# Substitutions in a nanobody against an HTH HARE-type domain

The target is an HTH HARE-type domain-containing protein from Pseudomonadota.

Target sequence: MLVKGQYMTWNRQKSDLEAMMVKVLKKKKKALSLGEVVSAIQKMEPAAFSGKTPTNSLYSIVYRREKRRVENGKQPLFSIEKERNAALYSLNPKCKEIP

Starting nanobody, numbered sequentially: EVQLVESGGGLVQAGGSLRLSCAASGFSVDEARMDWYRQAPGKQRVVVASINVFGGATYSNSVKGRFTISRDNAKNTVYLQMNSLKPEDTAVYYCAAEVLTGSPDHMETYWGQGTQVTVSS

This is the structural model for those sequences.
């Protein structure tokens, strides 16, 4: 049944939260809290998050993918810097794979 | 309770090598940014090496190519391998951790007590 082909495309789009985060950070051109990133993603795609903890969900996806990148010898897409007690996320200037 | 305990410092001749260890408890080192700082007599504490939450390493220009930061998640320990040591590397070396606490929007910084490295000419 060809519905499965559309289902596979939907699954890939659902796992694209990291790509949306990249778009948000490119547009803002400054470091943001992950909550601010989530809010910006929700403006672009209101149904992007289905759970009660979208910030934790986004972090989990990013952490797993970034750890895999570094294990494979690649640069992470993002940097995390502390400002006072806030964790702020930005694009990693050393990563040339950011579209 | 978060604790960082440095070890491995000592006296070494110029050109020699040392490996510093930072044993962490109260958090997992692979879920924090781990830094090595040093403070030379009469100077400010400065970062010399960092390994970010995701495992990427960065170095100051003064140690790049000579020092290597790494971590061993099984031992929950971060290392600083220091090669080709120079007298200007003489300092107290501090391990620091920046740990996400409670949410991925909040970070706390923790410090070890330091370990002395002395490089004689």

Every structure described here, and every gain, loss or tie in binding, is computed rather than measured.

1. Should glycine in place of the binder's Pro104 be prioritized? Prediction: No, binding falls. This CDR3 proline rests against target Leu34, Thr55, Asn56 and Tyr59, and its backbone hydrogen-bonds to Tyr89. The glycine candidate cannot be placed reliably, perhaps because removing the side chain costs packing and loosens the loop.

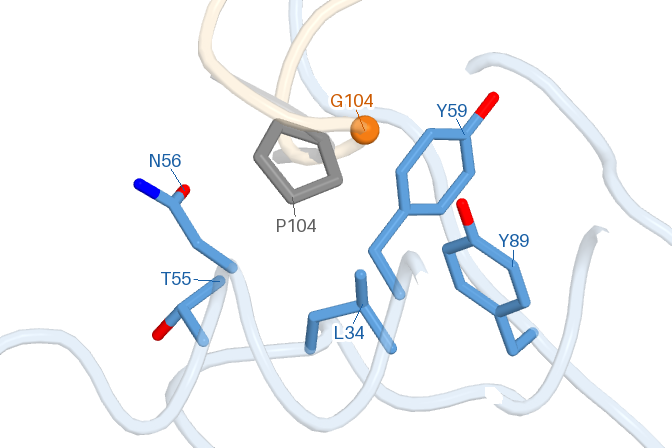
Glycine (orange) in place of Pro104 (gray), with target Leu34, Thr55, Asn56, Tyr59 and Tyr89 (blue). Dashes in these pictures mark polar contacts in a single prediction; only those that persist from model to model count as bonds in the text.

2. What does glutamate in place of Met107, in CDR3, do to binding? Prediction: Binding becomes much weaker. Methionine lies against target Ile80, Lys82 and Ala87 and pairs backbones with Asn85. Glutamate leaves the binding mode uncertain; its charge probably suits this largely nonpolar contact poorly.

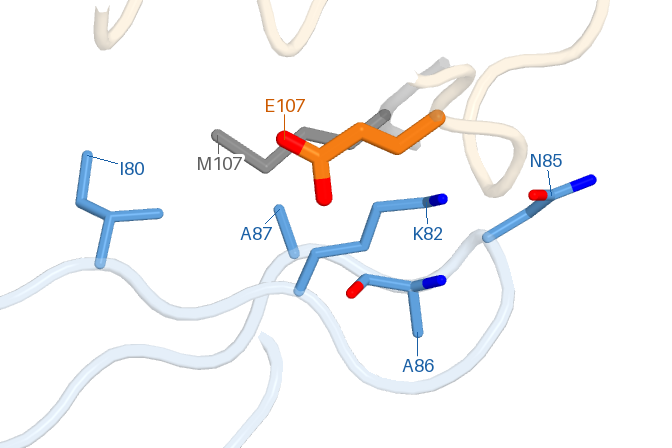
Glutamate in place of Met107, overlaid on the earlier pose, with target Ile80, Lys82 and Ala87.

3. Which binds more tightly, the starting design or a candidate with tyrosine in place of Asp105? Prediction: The starting design, by far. This CDR3 aspartate hydrogen-bonds to the backbone of target Leu34 and Gly35, a job suited to a compact carboxylate. Tyrosine may be too bulky, and no dependable complex emerges.

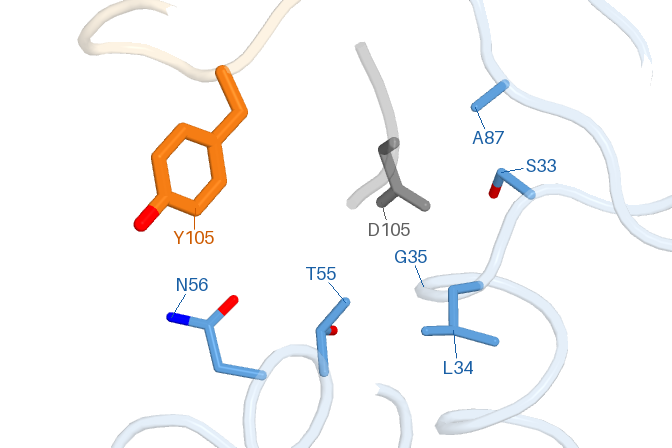
Tyrosine in place of Asp105, overlaid on the earlier pose, with target Leu34 and Gly35.

4. What is the impact of tyrosine in place of His106 together with lysine in place of Met107? Prediction: Binding strength decreases sharply. The original CDR3 pair touches target Ile80, Lys82, Asn85 and Ala87. The new pair has no reliable placement, and this candidate cannot separate their effects.

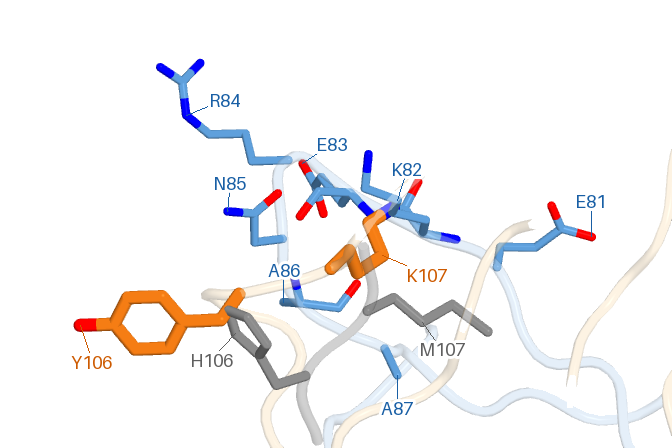
Tyrosine and lysine in place of His106 and Met107, overlaid on the earlier pose, with target Lys82 and Asn85.

5. Does phenylalanine in place of Asp105 deserve priority? Prediction: No, binding falls steeply. The ring cannot reproduce aspartate's hydrogen bonds to target Leu34 and Gly35, and the pose is again uncertain. Tyrosine's hydroxyl was therefore probably not the problem.

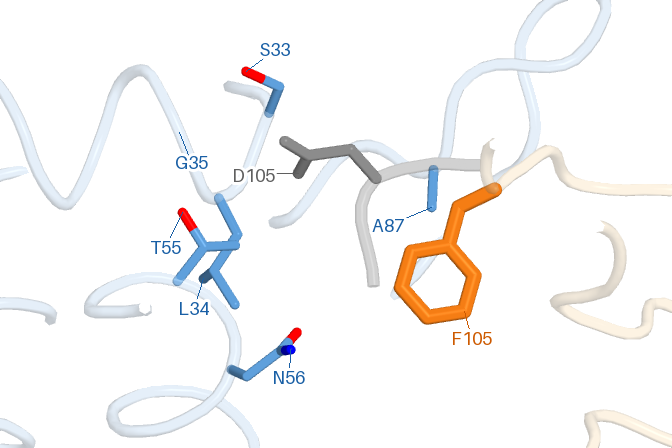
Phenylalanine in place of Asp105, overlaid on the earlier pose, with target Leu34 and Gly35.

6. What consequence does leucine in place of His106 have? Prediction: Binding becomes much weaker. Histidine leans on Asn85 in a target loop, whereas leucine yields no trustworthy arrangement. A purely nonpolar side chain may be a poor partner for that amide.

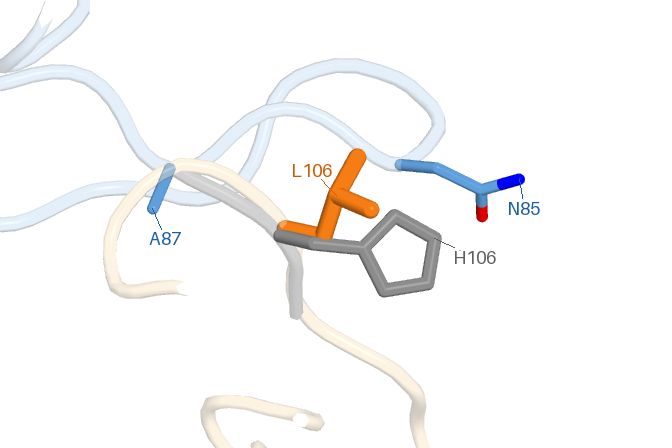
Leucine in place of His106, with target Asn85 and Ala87.

7. Which is the tighter binder, a candidate with serine in place of His106 or the starting design? Prediction: The starting design, by a wide margin. Serine also leaves the complex unresolved. Polarity alone seems insufficient, suggesting that histidine's size and flat ring matter against target Asn85.

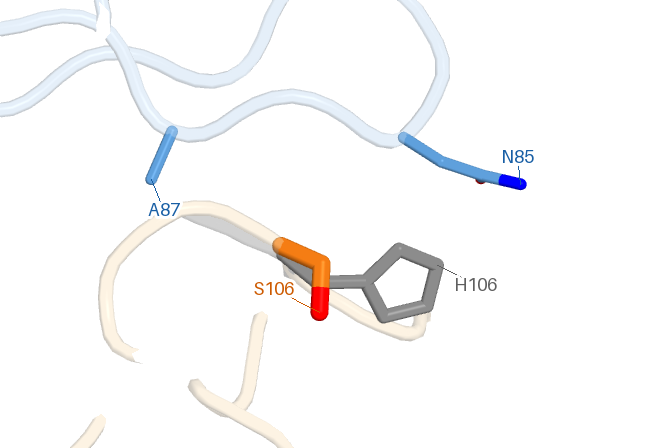
Serine in place of His106, with target Asn85 and Ala87.

8. How does leucine in place of Gly56, in CDR2, affect binding strength? Prediction: It increases greatly. Glycine only grazes target Val70, while leucine settles against both Val70 and Pro76. Covering this hydrophobic patch apparently outweighs the loss of binder Val53's contacts with target Tyr63 and Ile80. This becomes the best design so far.

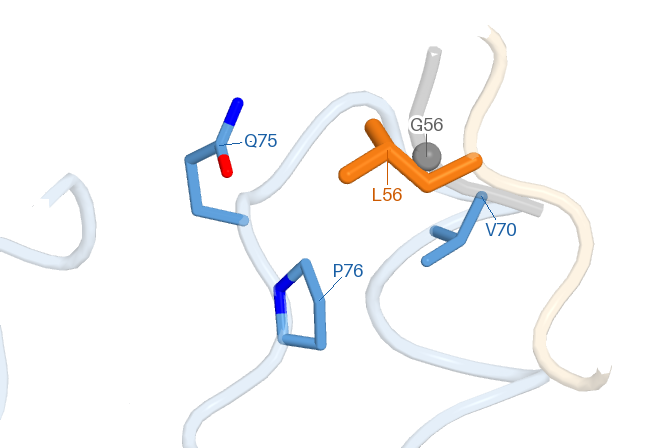
Leucine in place of Gly56, with target Val70, Gln75 and Pro76.

9. Should arginine in place of Glu31, combined with serine in place of Thr109, be prioritized? Prediction: Yes, binding rises. In CDR1, Glu31 has no lasting contact, while arginine brushes target Asn56 and Tyr59. In CDR3, serine keeps threonine's hydrogen bond to target Lys82. Binder Ser103 gains backbone hydrogen bonds to target Thr55 and Asn56, as binder Asp105 loses its bonds to Leu34 and Gly35. Neither substitution can be credited alone, and both are carried forward.

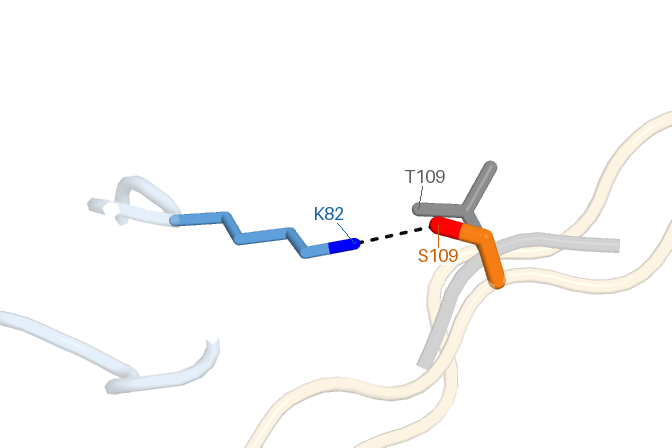
Serine in place of Thr109, with target Lys82.

10. What does tryptophan in place of Asp105 do to binding? Prediction: Binding becomes weaker. Tryptophan retains the backbone bond to target Ala87 and adds contact with Thr55. However, binder Ser103 loses its hydrogen bonds and binder Leu100 leaves target Ile80, suggesting that the large ring displaces the loop.

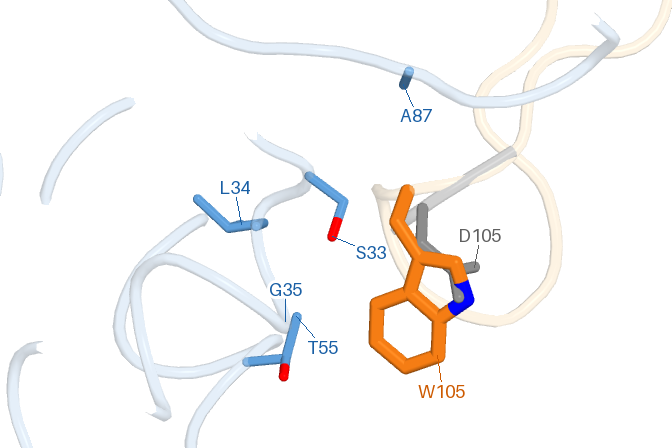
Tryptophan in place of Asp105, with target Leu34, Thr55 and Ala87.

11. Which binds more tightly, the best design so far or a candidate with isoleucine in place of Ser103 and tryptophan in place of Asp105? Prediction: The best design so far, by a large margin. Isoleucine merely skims target Asn56, without serine's backbone bonds. Tryptophan meets target Leu34, and binder Pro104 loses its bond to target Tyr89. Comparison with candidate 10 suggests that isoleucine adds to the strain on CDR3.

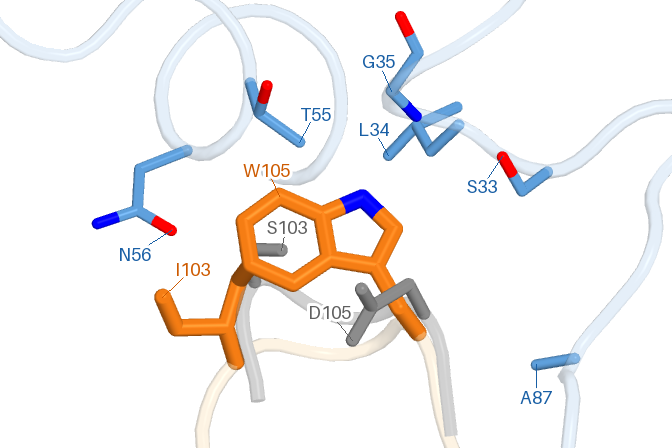
Isoleucine and tryptophan in place of Ser103 and Asp105, with target Leu34, Thr55 and Asn56.

12. What is the impact of threonine in place of Phe54, in CDR2? Prediction: Binding strength decreases greatly. Phenylalanine nestles among target Tyr63, Glu66, Pro76 and Ile80, while threonine reaches only Glu66. It is probably too small and polar for the site, and new contact between binder Arg31 and target Tyr59 does not compensate.

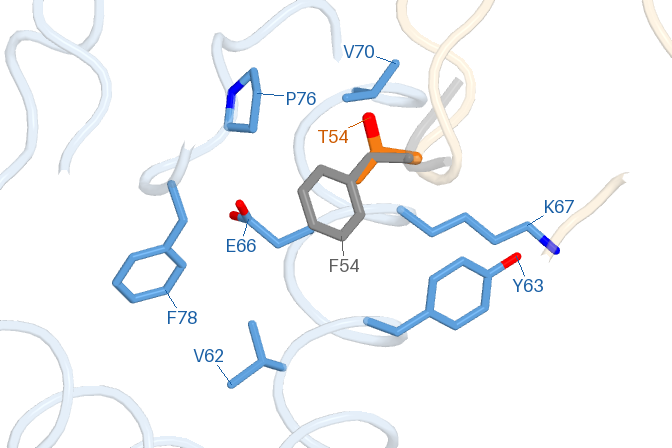
Threonine in place of Phe54, with target Tyr63, Glu66 and Pro76.

13. Is lysine in place of Met107 worth prioritizing on its own? Prediction: No, binding falls sharply. Methionine's contacts with target Lys82, Asn85 and Ala87 give way to an uncertain pose. Together with candidate 2, this suggests that neither charge suits the site.

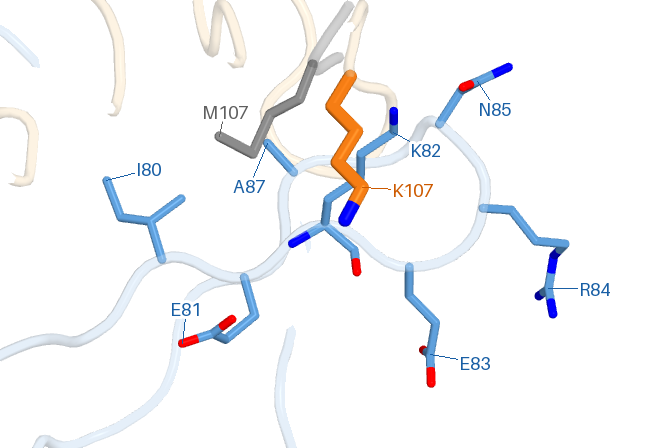
Lysine in place of Met107, overlaid on the earlier pose, with target Lys82, Asn85 and Ala87.

14. What follows from leucine in place of Arg33 plus methionine in place of Leu100? Prediction: Binding becomes weaker. In CDR1, arginine lightly touches target Ile80 and Glu81, leucine only Ile80. In CDR3, methionine keeps target Tyr59 but loses Ile80. Binder Ser103 also loses its hydrogen bonds, although other CDR3 residues gain contacts. Either substitution could be responsible.

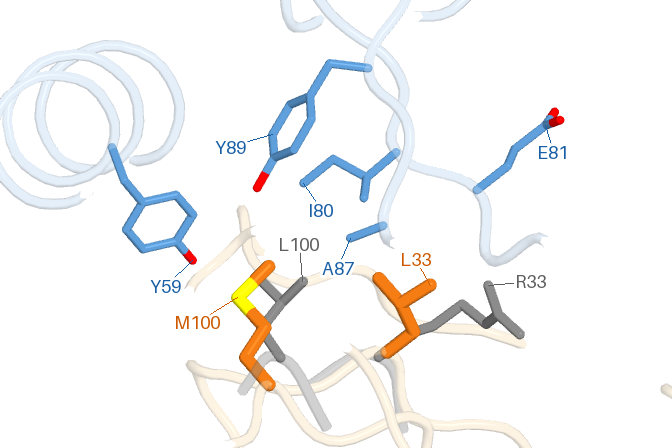
Leucine and methionine in place of Arg33 and Leu100, with target Tyr59, Ile80 and Glu81.

15. Which holds the target more tightly, a candidate with aspartate in place of Arg31 or the best design so far? Prediction: The best design so far. Aspartate gives up arginine's glancing contacts with target Asn56 and Tyr59. Hydrogen bonding shifts from binder Ser103 back to Asp105, and binder Arg71 approaches the like-charged target Lys67. This fits a contribution from Arg31 in candidate 9, possibly an indirect one.

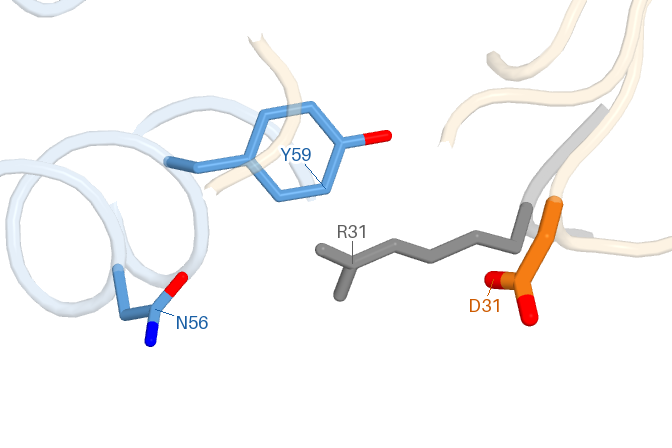
Aspartate in place of Arg31, with target Asn56 and Tyr59.

16. How does lysine in place of Pro104 affect binding strength? Prediction: It is essentially unaffected. Lysine loses target Leu34 but preserves the Tyr59 contact and the backbone bond to Tyr89, while binder Asp105 gains hydrogen bonds and Ser103 loses them. Its hydrocarbon stem may supply packing that glycine, tried in the starting design, cannot. Proline stays.

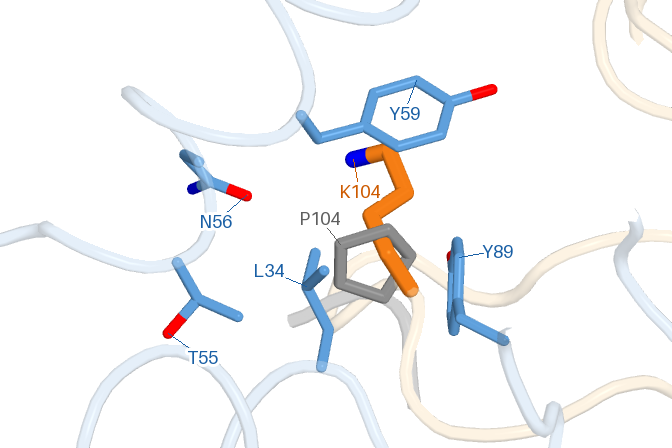
Lysine in place of Pro104, with target Leu34, Tyr59 and Tyr89.

17. Should alanine in place of Val99, in CDR3, be prioritized? Prediction: Yes, binding rises. Neither residue steadily touches the target, so direct contacts do not explain the gain. Binder Val53 regains target Tyr63 and Ile80, and binder Glu98 trades its salt bridge with target Lys82 for packing. Binder Leu100 and Ser103 release target Ile80 and Thr55, respectively. The smaller side chain may let the loops resettle, and it is carried forward.

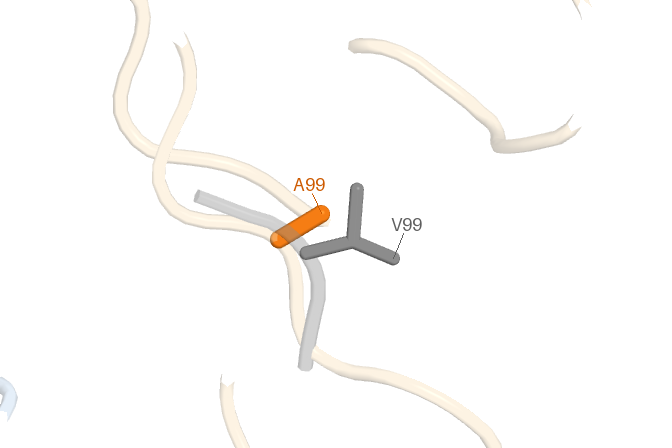
Alanine in place of Val99, with no target residue near enough to draw.

18. What consequence does isoleucine in place of Phe54 have? Prediction: Binding becomes weaker. Isoleucine keeps target Tyr63, Glu66 and Pro76 and adds Val70, but both it and binder Val53 lose target Ile80. The penalty is milder than threonine's, suggesting that hydrophobic bulk partly replaces the ring.

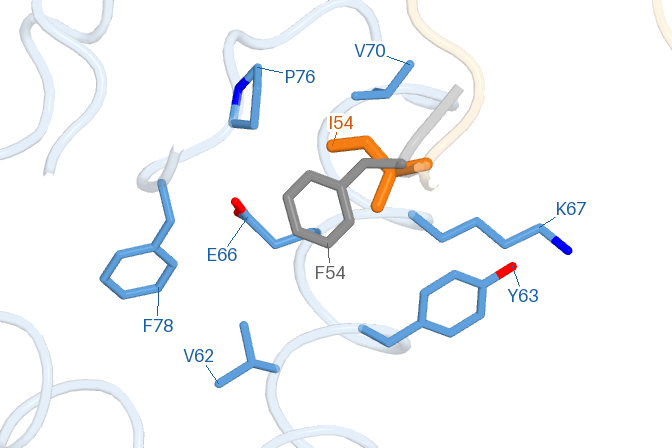
Isoleucine in place of Phe54, with target Tyr63, Glu66, Val70 and Pro76.

19. Which binds more tightly, the best design so far or a candidate with aspartate in place of Asn52? Prediction: Neither; they look equivalent. Both CDR2 side chains only graze target Pro76, so the added charge probably has little to act on. Asparagine stays.

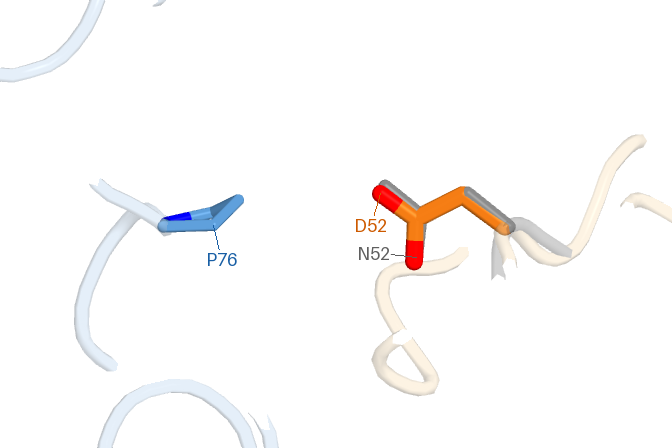
Aspartate in place of Asn52, with target Pro76.

The best design overall is candidate 17, which carries Arg31, Leu56, Ala99 and Ser109 and is predicted to bind far more strongly than the starting design.

Final sequence: EVQLVESGGGLVQAGGSLRLSCAASGFSVDRARMDWYRQAPGKQRVVVASINVFGLATYSNSVKGRFTISRDNAKNTVYLQMNSLKPEDTAVYYCAAEALTGSPDHMESYWGQGTQVTVSS

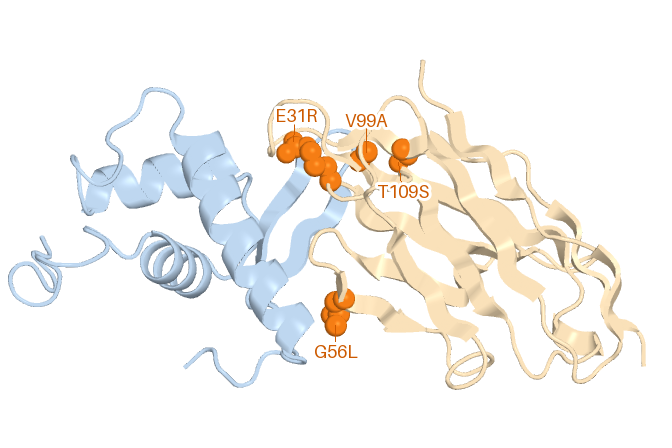
The final complex, with the target pale blue, the binder pale orange and side chains that differ from the start as orange spheres.

Against this target, the predictions favor an interface carried by CDR2 and CDR3. In CDR2, they favor an aromatic ring at position 54, among target Tyr63, Glu66, Pro76 and Ile80, and a hydrophobic side chain such as leucine at 56, over target Val70 and Pro76. In CDR3, they favor proline or lysine at 104 against target Tyr59, aspartate at 105 beside target Leu34 and Gly35, histidine at 106 against target Asn85, and uncharged methionine at 107 along target Ile80, Lys82 and Ala87. Away from the main contacts, they prefer alanine to valine at 99 and arginine to aspartate at 31. They argue against shrinking the side chain at 54, glycine at 104, aromatic rings at 105, leucine or serine at 106, and either charge at 107.